Target (oligoribonuclease): MAANENRLVWLDMEMTGLDPEKERIIEVAVVVTEADLTVVAEGPVLVVHQPDSLLDAMDNWNKSTHGKSGLIEKVKASTLGEAQAEQILLEFLAEHVPAGKSPLCGNTISQDRRFMYAYMPNLERFFHYRNLDVSTLKELARRWAPAVYKGFDKKSRHEALADIYESIDELKYYREHLLKV

Starting design (a 63-residue minibinder): MESFYVDTEKRKYYIVKNKDGTYTLYDLNTNKELGIMSYEELLKKAKKLDPELREKVKRKFKR

Backbone model:
């Protein structure tokens, strides 16, 4: 398979909460783009099983958000563990991107890297150590160009795949309205 | 213990060749195990589900 070293791997996770020492991964997806953000391939949307005790311990926001989206029912029904989900993603990515080359792309993506470091360490090592975090541009827009910042209509559906495409769209928006390229 | 991800036009799958010679098939659109079966049963199930899956399974395991 011909791999392009400039391709970008976009990732998003849903978790039971914010602290990777207490919380676990419940959904993960990846999308591969060219450097110009054209989609190359969409990976599977993997829902990770977690025990009821962990799901019941979530705060009210997470219970409401993941209950309304139907994610909690999918988590209970899933037969995939974190390690199996990791392996599936690595096999998908190997078909499209050389290991160690892509930064980790997404929105507030350092949080996802913390969870990968704890529960998907081989996937974490697949990425280059740098991040491509759209939230950095969002924070600059908020401070330097508030009209640009307010011009992006963020849905934040809290579904891994949908949120990836929103992050890609957000970067396209900043490329056009914030950056001189 | 060998495994592979399969992407067809129709669906996404994951297949594990177990040490005992059986195969576990997963449907990744639902994130559910579809069963543990012999190679011949896997081919029959794949043919019924998704002919492209059957061909990719045959190519991968060359049987």
């Amino acid at each position: 398979m011909a791999a392009n070293e400039n391709r970008l791997v976009w990732l998003d996770m849903e978790m039971t909460g914010l602290d990777p020492e207490k919380e676990r991964i419940i959904e993960v997806a990846v999308v591969v783009t060219e450097a110009d953000l054209t989609v190359v391939a969409e990976g599977p949307v993997l829902v990770v099983h977690q025990p009821d005790s962990l799901l019941d311990a979530m705060d009210n926001w997470n219970k409401s958000t993941h209950g309304k989206s139907g994610l909690i029912e999918k988590v209970k029904a899933s037969t995939l563990g974190e390690a199996q989900a990791e392996q599936i993603l690595l096999e998908f990515l190997a078909e499209h991107v050389p290991a160690g080359k892509s930064p980790l792309c997404g929105n507030t993506i350092s949080q996802d890297r913390r969870f990968m470091y704890a529960y998907m360490p081989n996937l974490e090592r697949f990425f280059h150590y740098r991040n491509l975090d759209v939230s950095t541009l969002k924070e600059l827009a908020r401070r330097w160009a508030p009209a640009v910042y307010k011009g992006f209509d963020k849905k934040s559906r809290h579904e891994a795949l949908a949120d990836i495409y929103e992050s890609i769209d957000e970067l396209k928006y900043y490329r056009e309205h914030l950056l001189k390229v | 213990m060998e495994s592979f991800y399969v992407d067809t036009e129709k669906r996404k799958y994951y297949i594990v060749k177990n040490k005992d010679g059986t195969y576990t098939l997963y449907d990744l659109n639902t994130n559910k195990e579809l069963g543990i079966m012999s190679y011949e049963e896997l081919l029959k199930k794949a043919k019924k589900l998704d002919p492209e899956l059957r061909e990719k399974v045959k190519r991968k395991f060359k049987r």

The site on the target took in the strand and loop residues E42 to V47, the stretch from A77 to L80, and a helix face carrying Q84, Q87, I88, E91 and F92. The binder met it mainly with its strands. All structures and binding effects here were model predictions, so experiments might show something different. Each design was built on the current lead, initially the starting sequence, and compared with it.

S3N/L28V/N31F in the binder was expected to lower affinity. In the lead, S3 hydrogen-bonded to target E91, L28 lay against target P44, L46 and I88, and N31 hydrogen-bonded to the backbone of target V47. A phenylalanine side chain cannot make that last bond, but the variant had no reliable pose and no single mutation could be blamed.

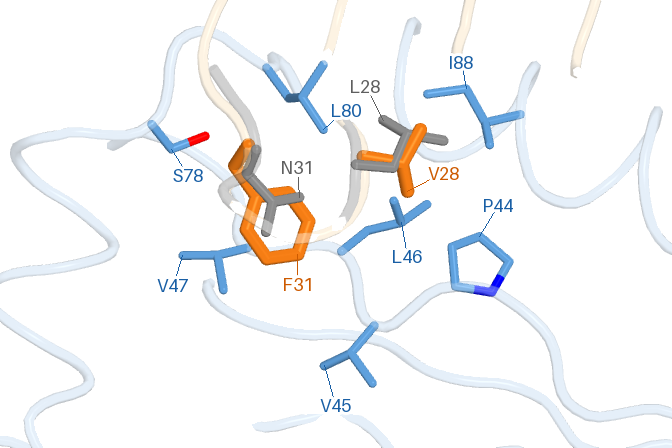
N31F and L28V overlaid on the lead's pose near target P44, L46, V47 and I88, with old side chains gray, new ones orange and target residues blue. Only one of the repeated predictions is pictured each time, with dashes for its possible hydrogen bonds; the description keeps to bonds found in a majority of the models.

With L28R, the binder's engagement was predicted to be impaired. The arginine could not be placed with confidence, but the hydrophobic patch under this loop leucine, target P44, L46 and I88, probably offered little to compensate for burying a charge.

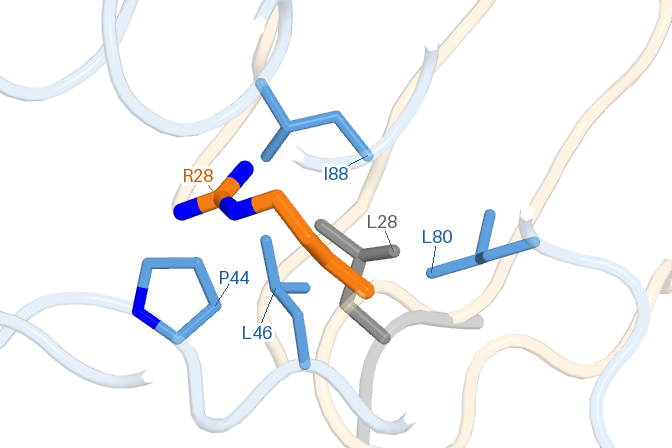
L28R overlaid on the lead's pose beside target P44, L46, L80 and I88.

Taken on its own, N31L appeared to disfavor binding in the model. The asparagine, on the binder's fourth strand, nestled among target L46, V47, S78 and L80. Leucine is similar in size but nonpolar, so it may have left the target's V47 backbone without a partner, though its own contacts were uncertain.

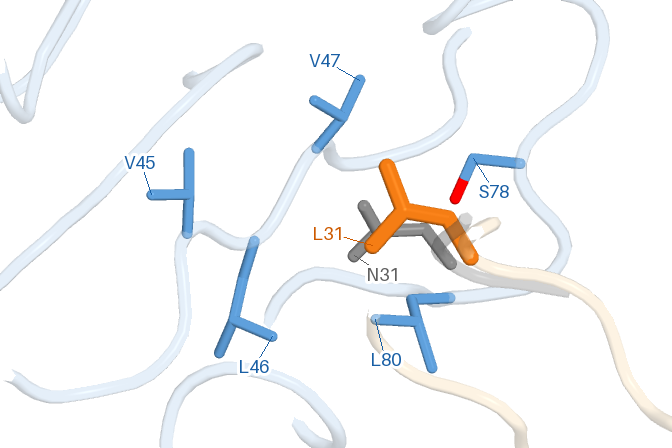
N31L among target L46, V47, S78 and L80.

Y5E versus the current lead: the predicted advantage went to the lead. The tyrosine, on the first strand, covered target P44, I88 and F92. No dependable pose emerged, but glutamate presumably made a poor substitute for a broad ring on that nonpolar surface, especially with acidic target E91 nearby.

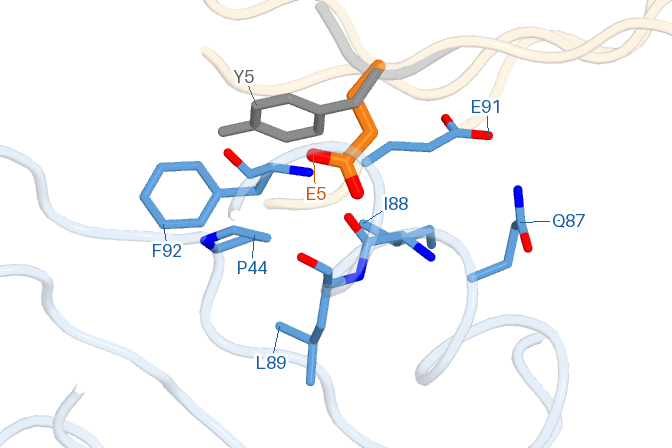
Y5E superimposed on the lead's pose near target P44, I88, E91 and F92.

The sequence containing S3R/K12V/N31A was computed to bind more loosely. It replaced three hydrogen-bonding side chains at once, including K12 on the second strand, which had reached the backbone of target E42. Valine and alanine side chains cannot form such bonds, although the new arrangement was unresolved and the effects could not be separated.

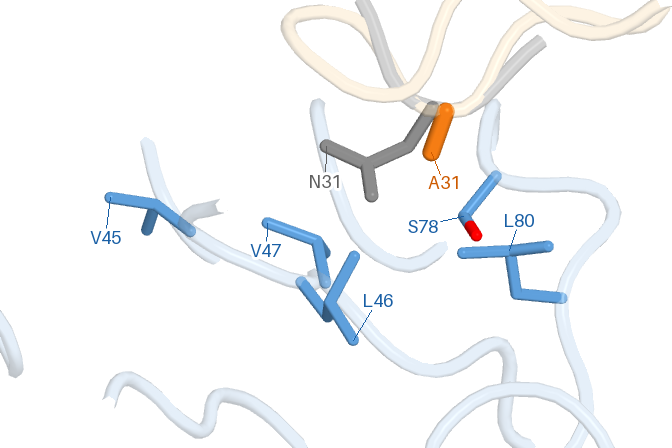
N31A overlaid on the lead's pose beside target L46, V47, S78 and L80.

E33S was expected to leave affinity about intact, and the lead was kept. Binder E33, on the fourth strand, bonded to target T79 through its own backbone, which may explain why the side chain mattered little. The variant's pose was too uncertain to confirm that the bond survived.

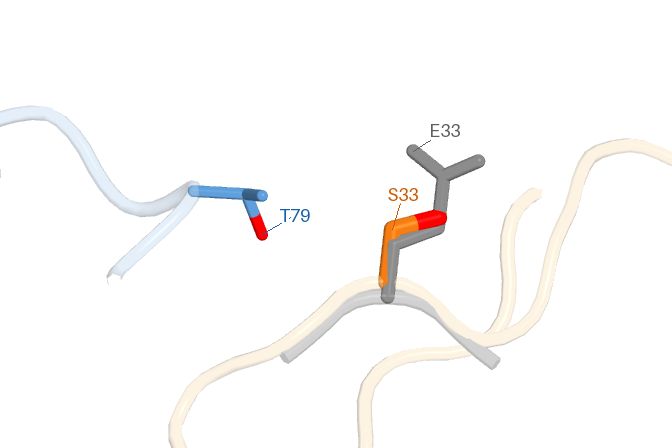
E33S next to target T79.

Once the binder took on Y14R, its modelled engagement was impaired. This second-strand tyrosine had rested on target I88. A flexible, charged arginine probably covered that hydrophobic side chain less well than a ring, though where it settled was unclear.

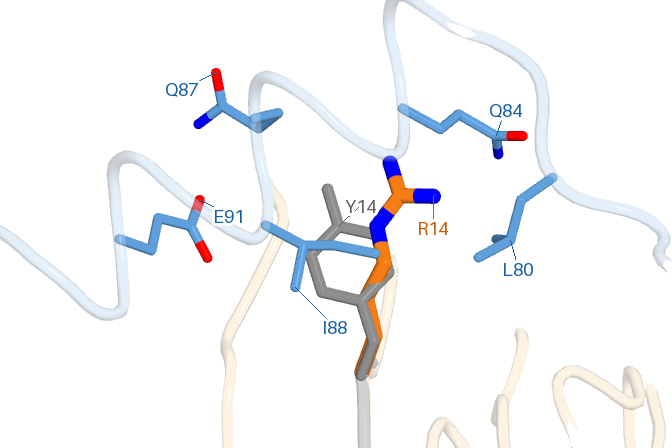
Y14R laid onto the lead's pose near target Q84, Q87, I88 and E91.

Taken together, S3N/K12H/N31L appeared to disfavor binding in the prediction. The mutations changed the side chains that had bonded to target E91, E42 and V47, and the new contacts could not be established. N31L had already fared worse alone and might have accounted for the result, leaving the effects of S3N and K12H unknown.

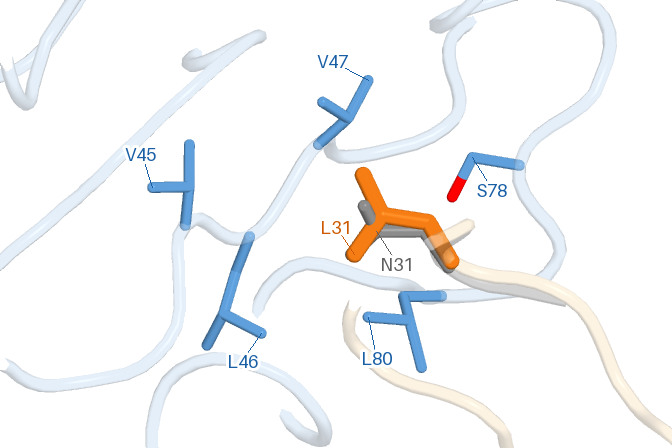
N31L overlaid on the lead's pose among target L46, V47, S78 and L80.

With N31Q/E33L/R54E set against the current lead, the computed advantage lay with the lead, and the variant gave no trustworthy pose. Glutamine kept the amide of binder N31 but added a methylene, perhaps too much reach for the target's V47 backbone. Binder E33 had made a backbone contact, and R54, in the second helix, had made no lasting contact, but neither mutation could be ruled out as a cause.

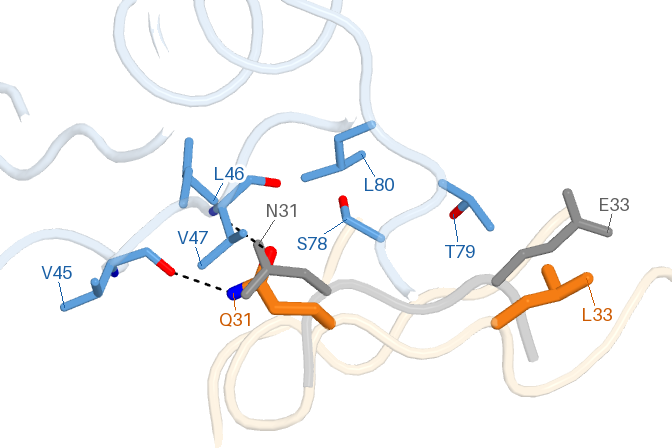
N31Q and E33L near target V47, S78, T79 and L80.

The design carrying Y14E was predicted to bind more loosely. Its geometry was uncertain, but it traded the ring over target I88 for an acid close to target E91. Since a positive charge had also fared worse here, lost nonpolar coverage seemed a better common explanation than charge repulsion alone.

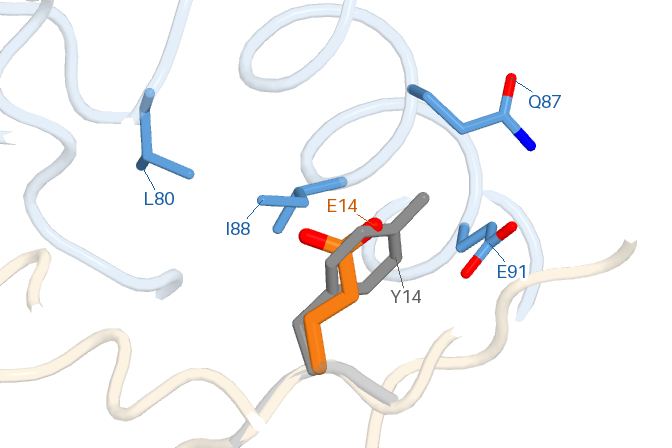
Y14E superimposed on the lead's pose beside target L80, Q87, I88 and E91.

F4G/Y5R/E33K in the binder was expected to lower affinity. Binder F4 had only grazed target E91, but glycine may have loosened the first strand, while Y5R removed the ring covering target P44, I88 and F92. E33K reversed a charge beside target T79. With three mutations and no settled pose, the cause remained open.

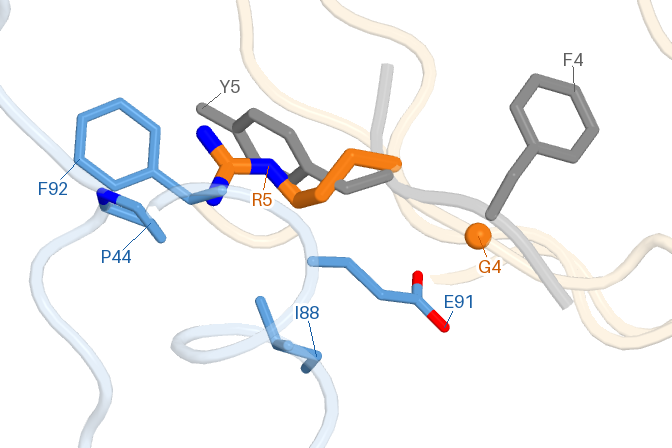
Y5R and F4G laid onto the lead's pose near target P44, I88, E91 and F92.

When the binder took on K12L, its engagement was predicted to suffer. Lysine had stretched along target G43 and P44 and bonded to the backbone of target E42. Leucine's placement was unclear, but it is shorter and has no side-chain donor, so losing that bond was a plausible cause.

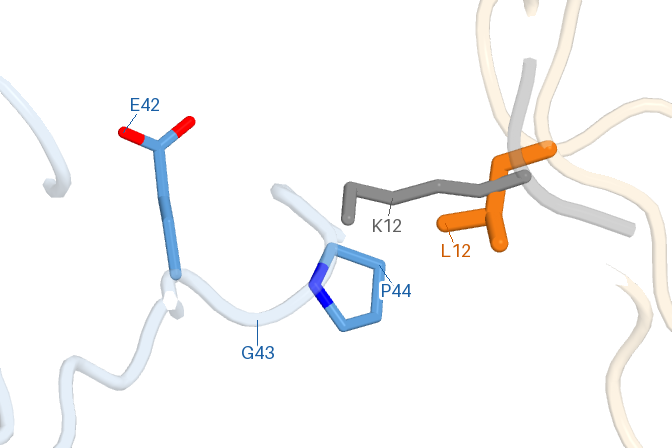
K12L alongside target E42, G43 and P44.

As a set, S3N/F4H/N31Y appeared to disfavor binding in the model. Two mutations altered the first strand beside target E91, and the third put a large ring where asparagine had fitted between target V47 and L80. Crowding was possible, but there was no reliable structure to check, and the tyrosine was never tested alone.

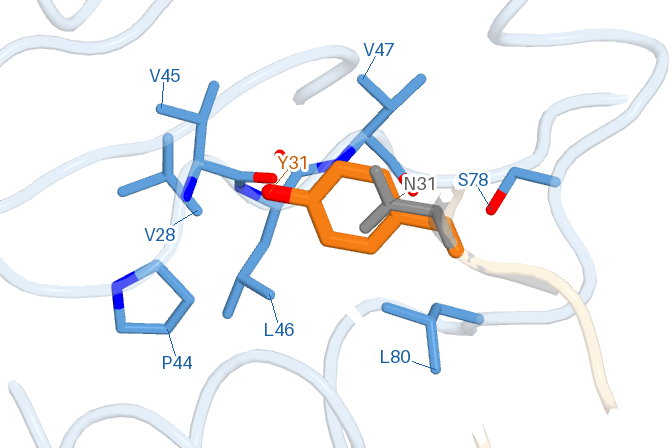
N31Y overlaid on the lead's pose near target L46, V47, S78 and L80.

N31S versus the current lead, still the starting sequence: the predicted advantage went to the variant by a wide margin, and it became the new lead. Serine kept the hydrogen bond to the target's V47 backbone, the packing against target V47 and L80, and the backbone pairing with target T79. It gave up packing against target L46 and S78, while its own backbone now bonded to S78. Farther away, the backbone of binder F4 gained a hydrogen bond to target E91. A smaller side chain that still satisfied V47 may have let the whole sheet seat better.

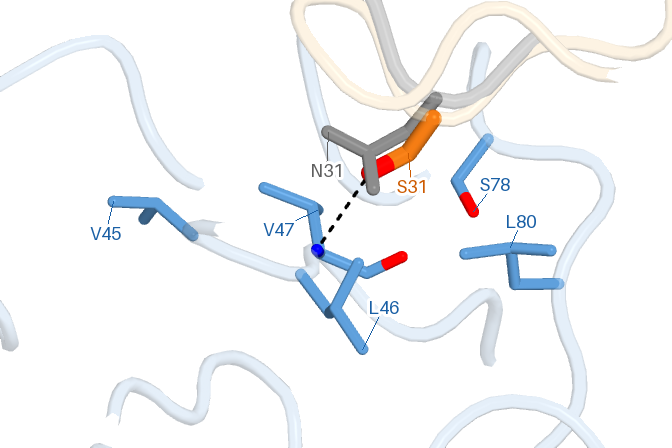
N31S among target V45, L46, V47, S78 and L80.

The sequence adding S3Q to the N31S lead was computed to bind more loosely. Serine had hydrogen-bonded to target E91, whereas glutamine only brushed target Q87 and E91. The backbone bonds from binder F4 and Y5 to E91 also disappeared, as did the contact of Y5 with target I88. New packing between binder Y26 and target Q84 evidently did not make up for this. The longer side chain probably nudged the first strand away from the helix.

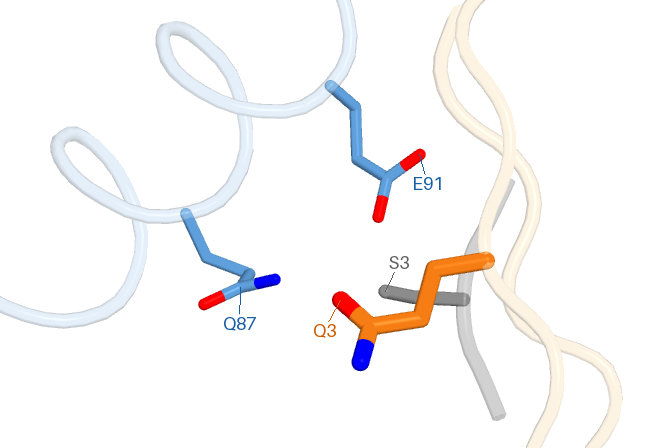
S3Q beside target Q87 and E91.

Y14W in the N31S binder was expected to raise affinity substantially, and it was carried forward. Where tyrosine had rested on target I88, tryptophan spread across target Q84, Q87 and I88 and hydrogen-bonded to target E91. Binder Y5 lost its contact with I88 in this comparison. The indole likely suited this helix face because it offered both a broad nonpolar surface and an NH for the neighboring carboxylate, a combination that neither arginine nor glutamate provided.

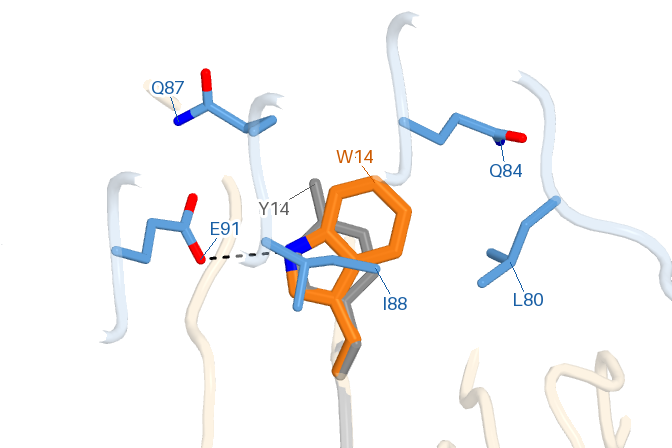
Y14W near target L80, Q84, Q87, I88 and E91.

When the Y14W/N31S lead took on D7Q/K12R/K32I, its predicted engagement was enhanced, and all three mutations were kept. Arginine preserved lysine's bond to the target's E42 backbone and its packing along target G43 and P44, and it added a salt bridge to E42. Binder Q7 merely skimmed E42, as aspartate had, but removed a negative charge from its vicinity. Binder I32 sat against target A77, just as lysine had. Packing was lost between binder Y5 and target E91, and between binder L28 and target P44. Better charge matching around E42 was a reasonable explanation, although none of the three mutations was tested separately.

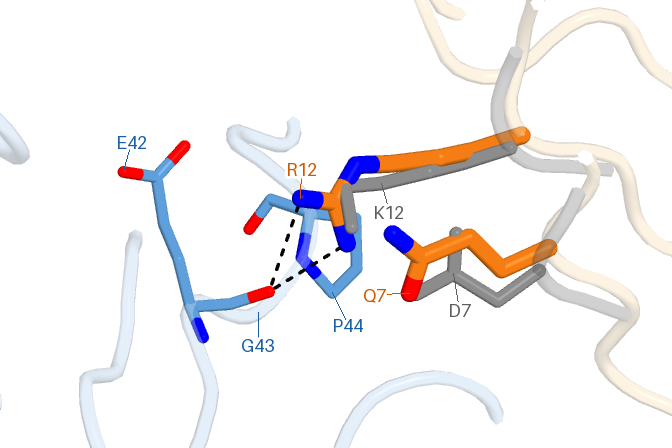
K12R and D7Q alongside target E42, G43 and P44.

The best design overall was therefore D7Q/K12R/Y14W/N31S/K32I. It was predicted to bind far better than the start, and its interface was modelled with confidence.

Final design: MESFYVQTEKRRYWIVKNKDGTYTLYDLNTSIELGIMSYEELLKKAKKLDPELREKVKRKFKR

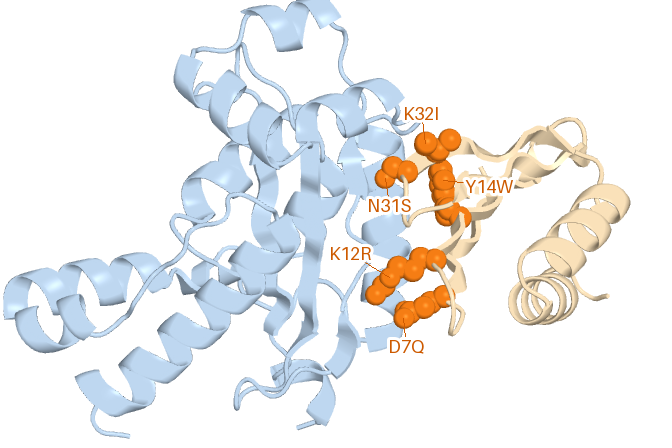
The whole final complex, with the target pale blue, the binder pale orange and the D7Q/K12R/Y14W/N31S/K32I side chains as orange spheres.

For this target, the predictions favored a sheet that covered the nonpolar patch and formed hydrogen bonds around its edge. In the final model, binder Y5 lay over target P44, I88 and F92, binder L28 over target L46 and I88, and binder W14 over target L80, Q84, Q87 and I88, with a bond to E91. That argued for aromatics at binder positions 5 and 14, preferably tryptophan at 14, and a hydrophobic side chain at 28. Binder Y26, never varied, touched target L80 and bonded to target Q84.

Around the edge, the predictions favored small polar side chains at binder positions 3 and 31, where serines bonded to target E91 and the target's V47 backbone, alongside the binder's backbone bonds to target S78, T79 and E91. Position 12 did best with a long, basic donor that reached target E42, while position 33 seemed more tolerant. The choices they disfavored were charges at binder positions 5, 14 and 28, leucine at 12, a longer side chain at 3, and nonpolar or bulky residues at 31, though the largest of those were only tried alongside other mutations.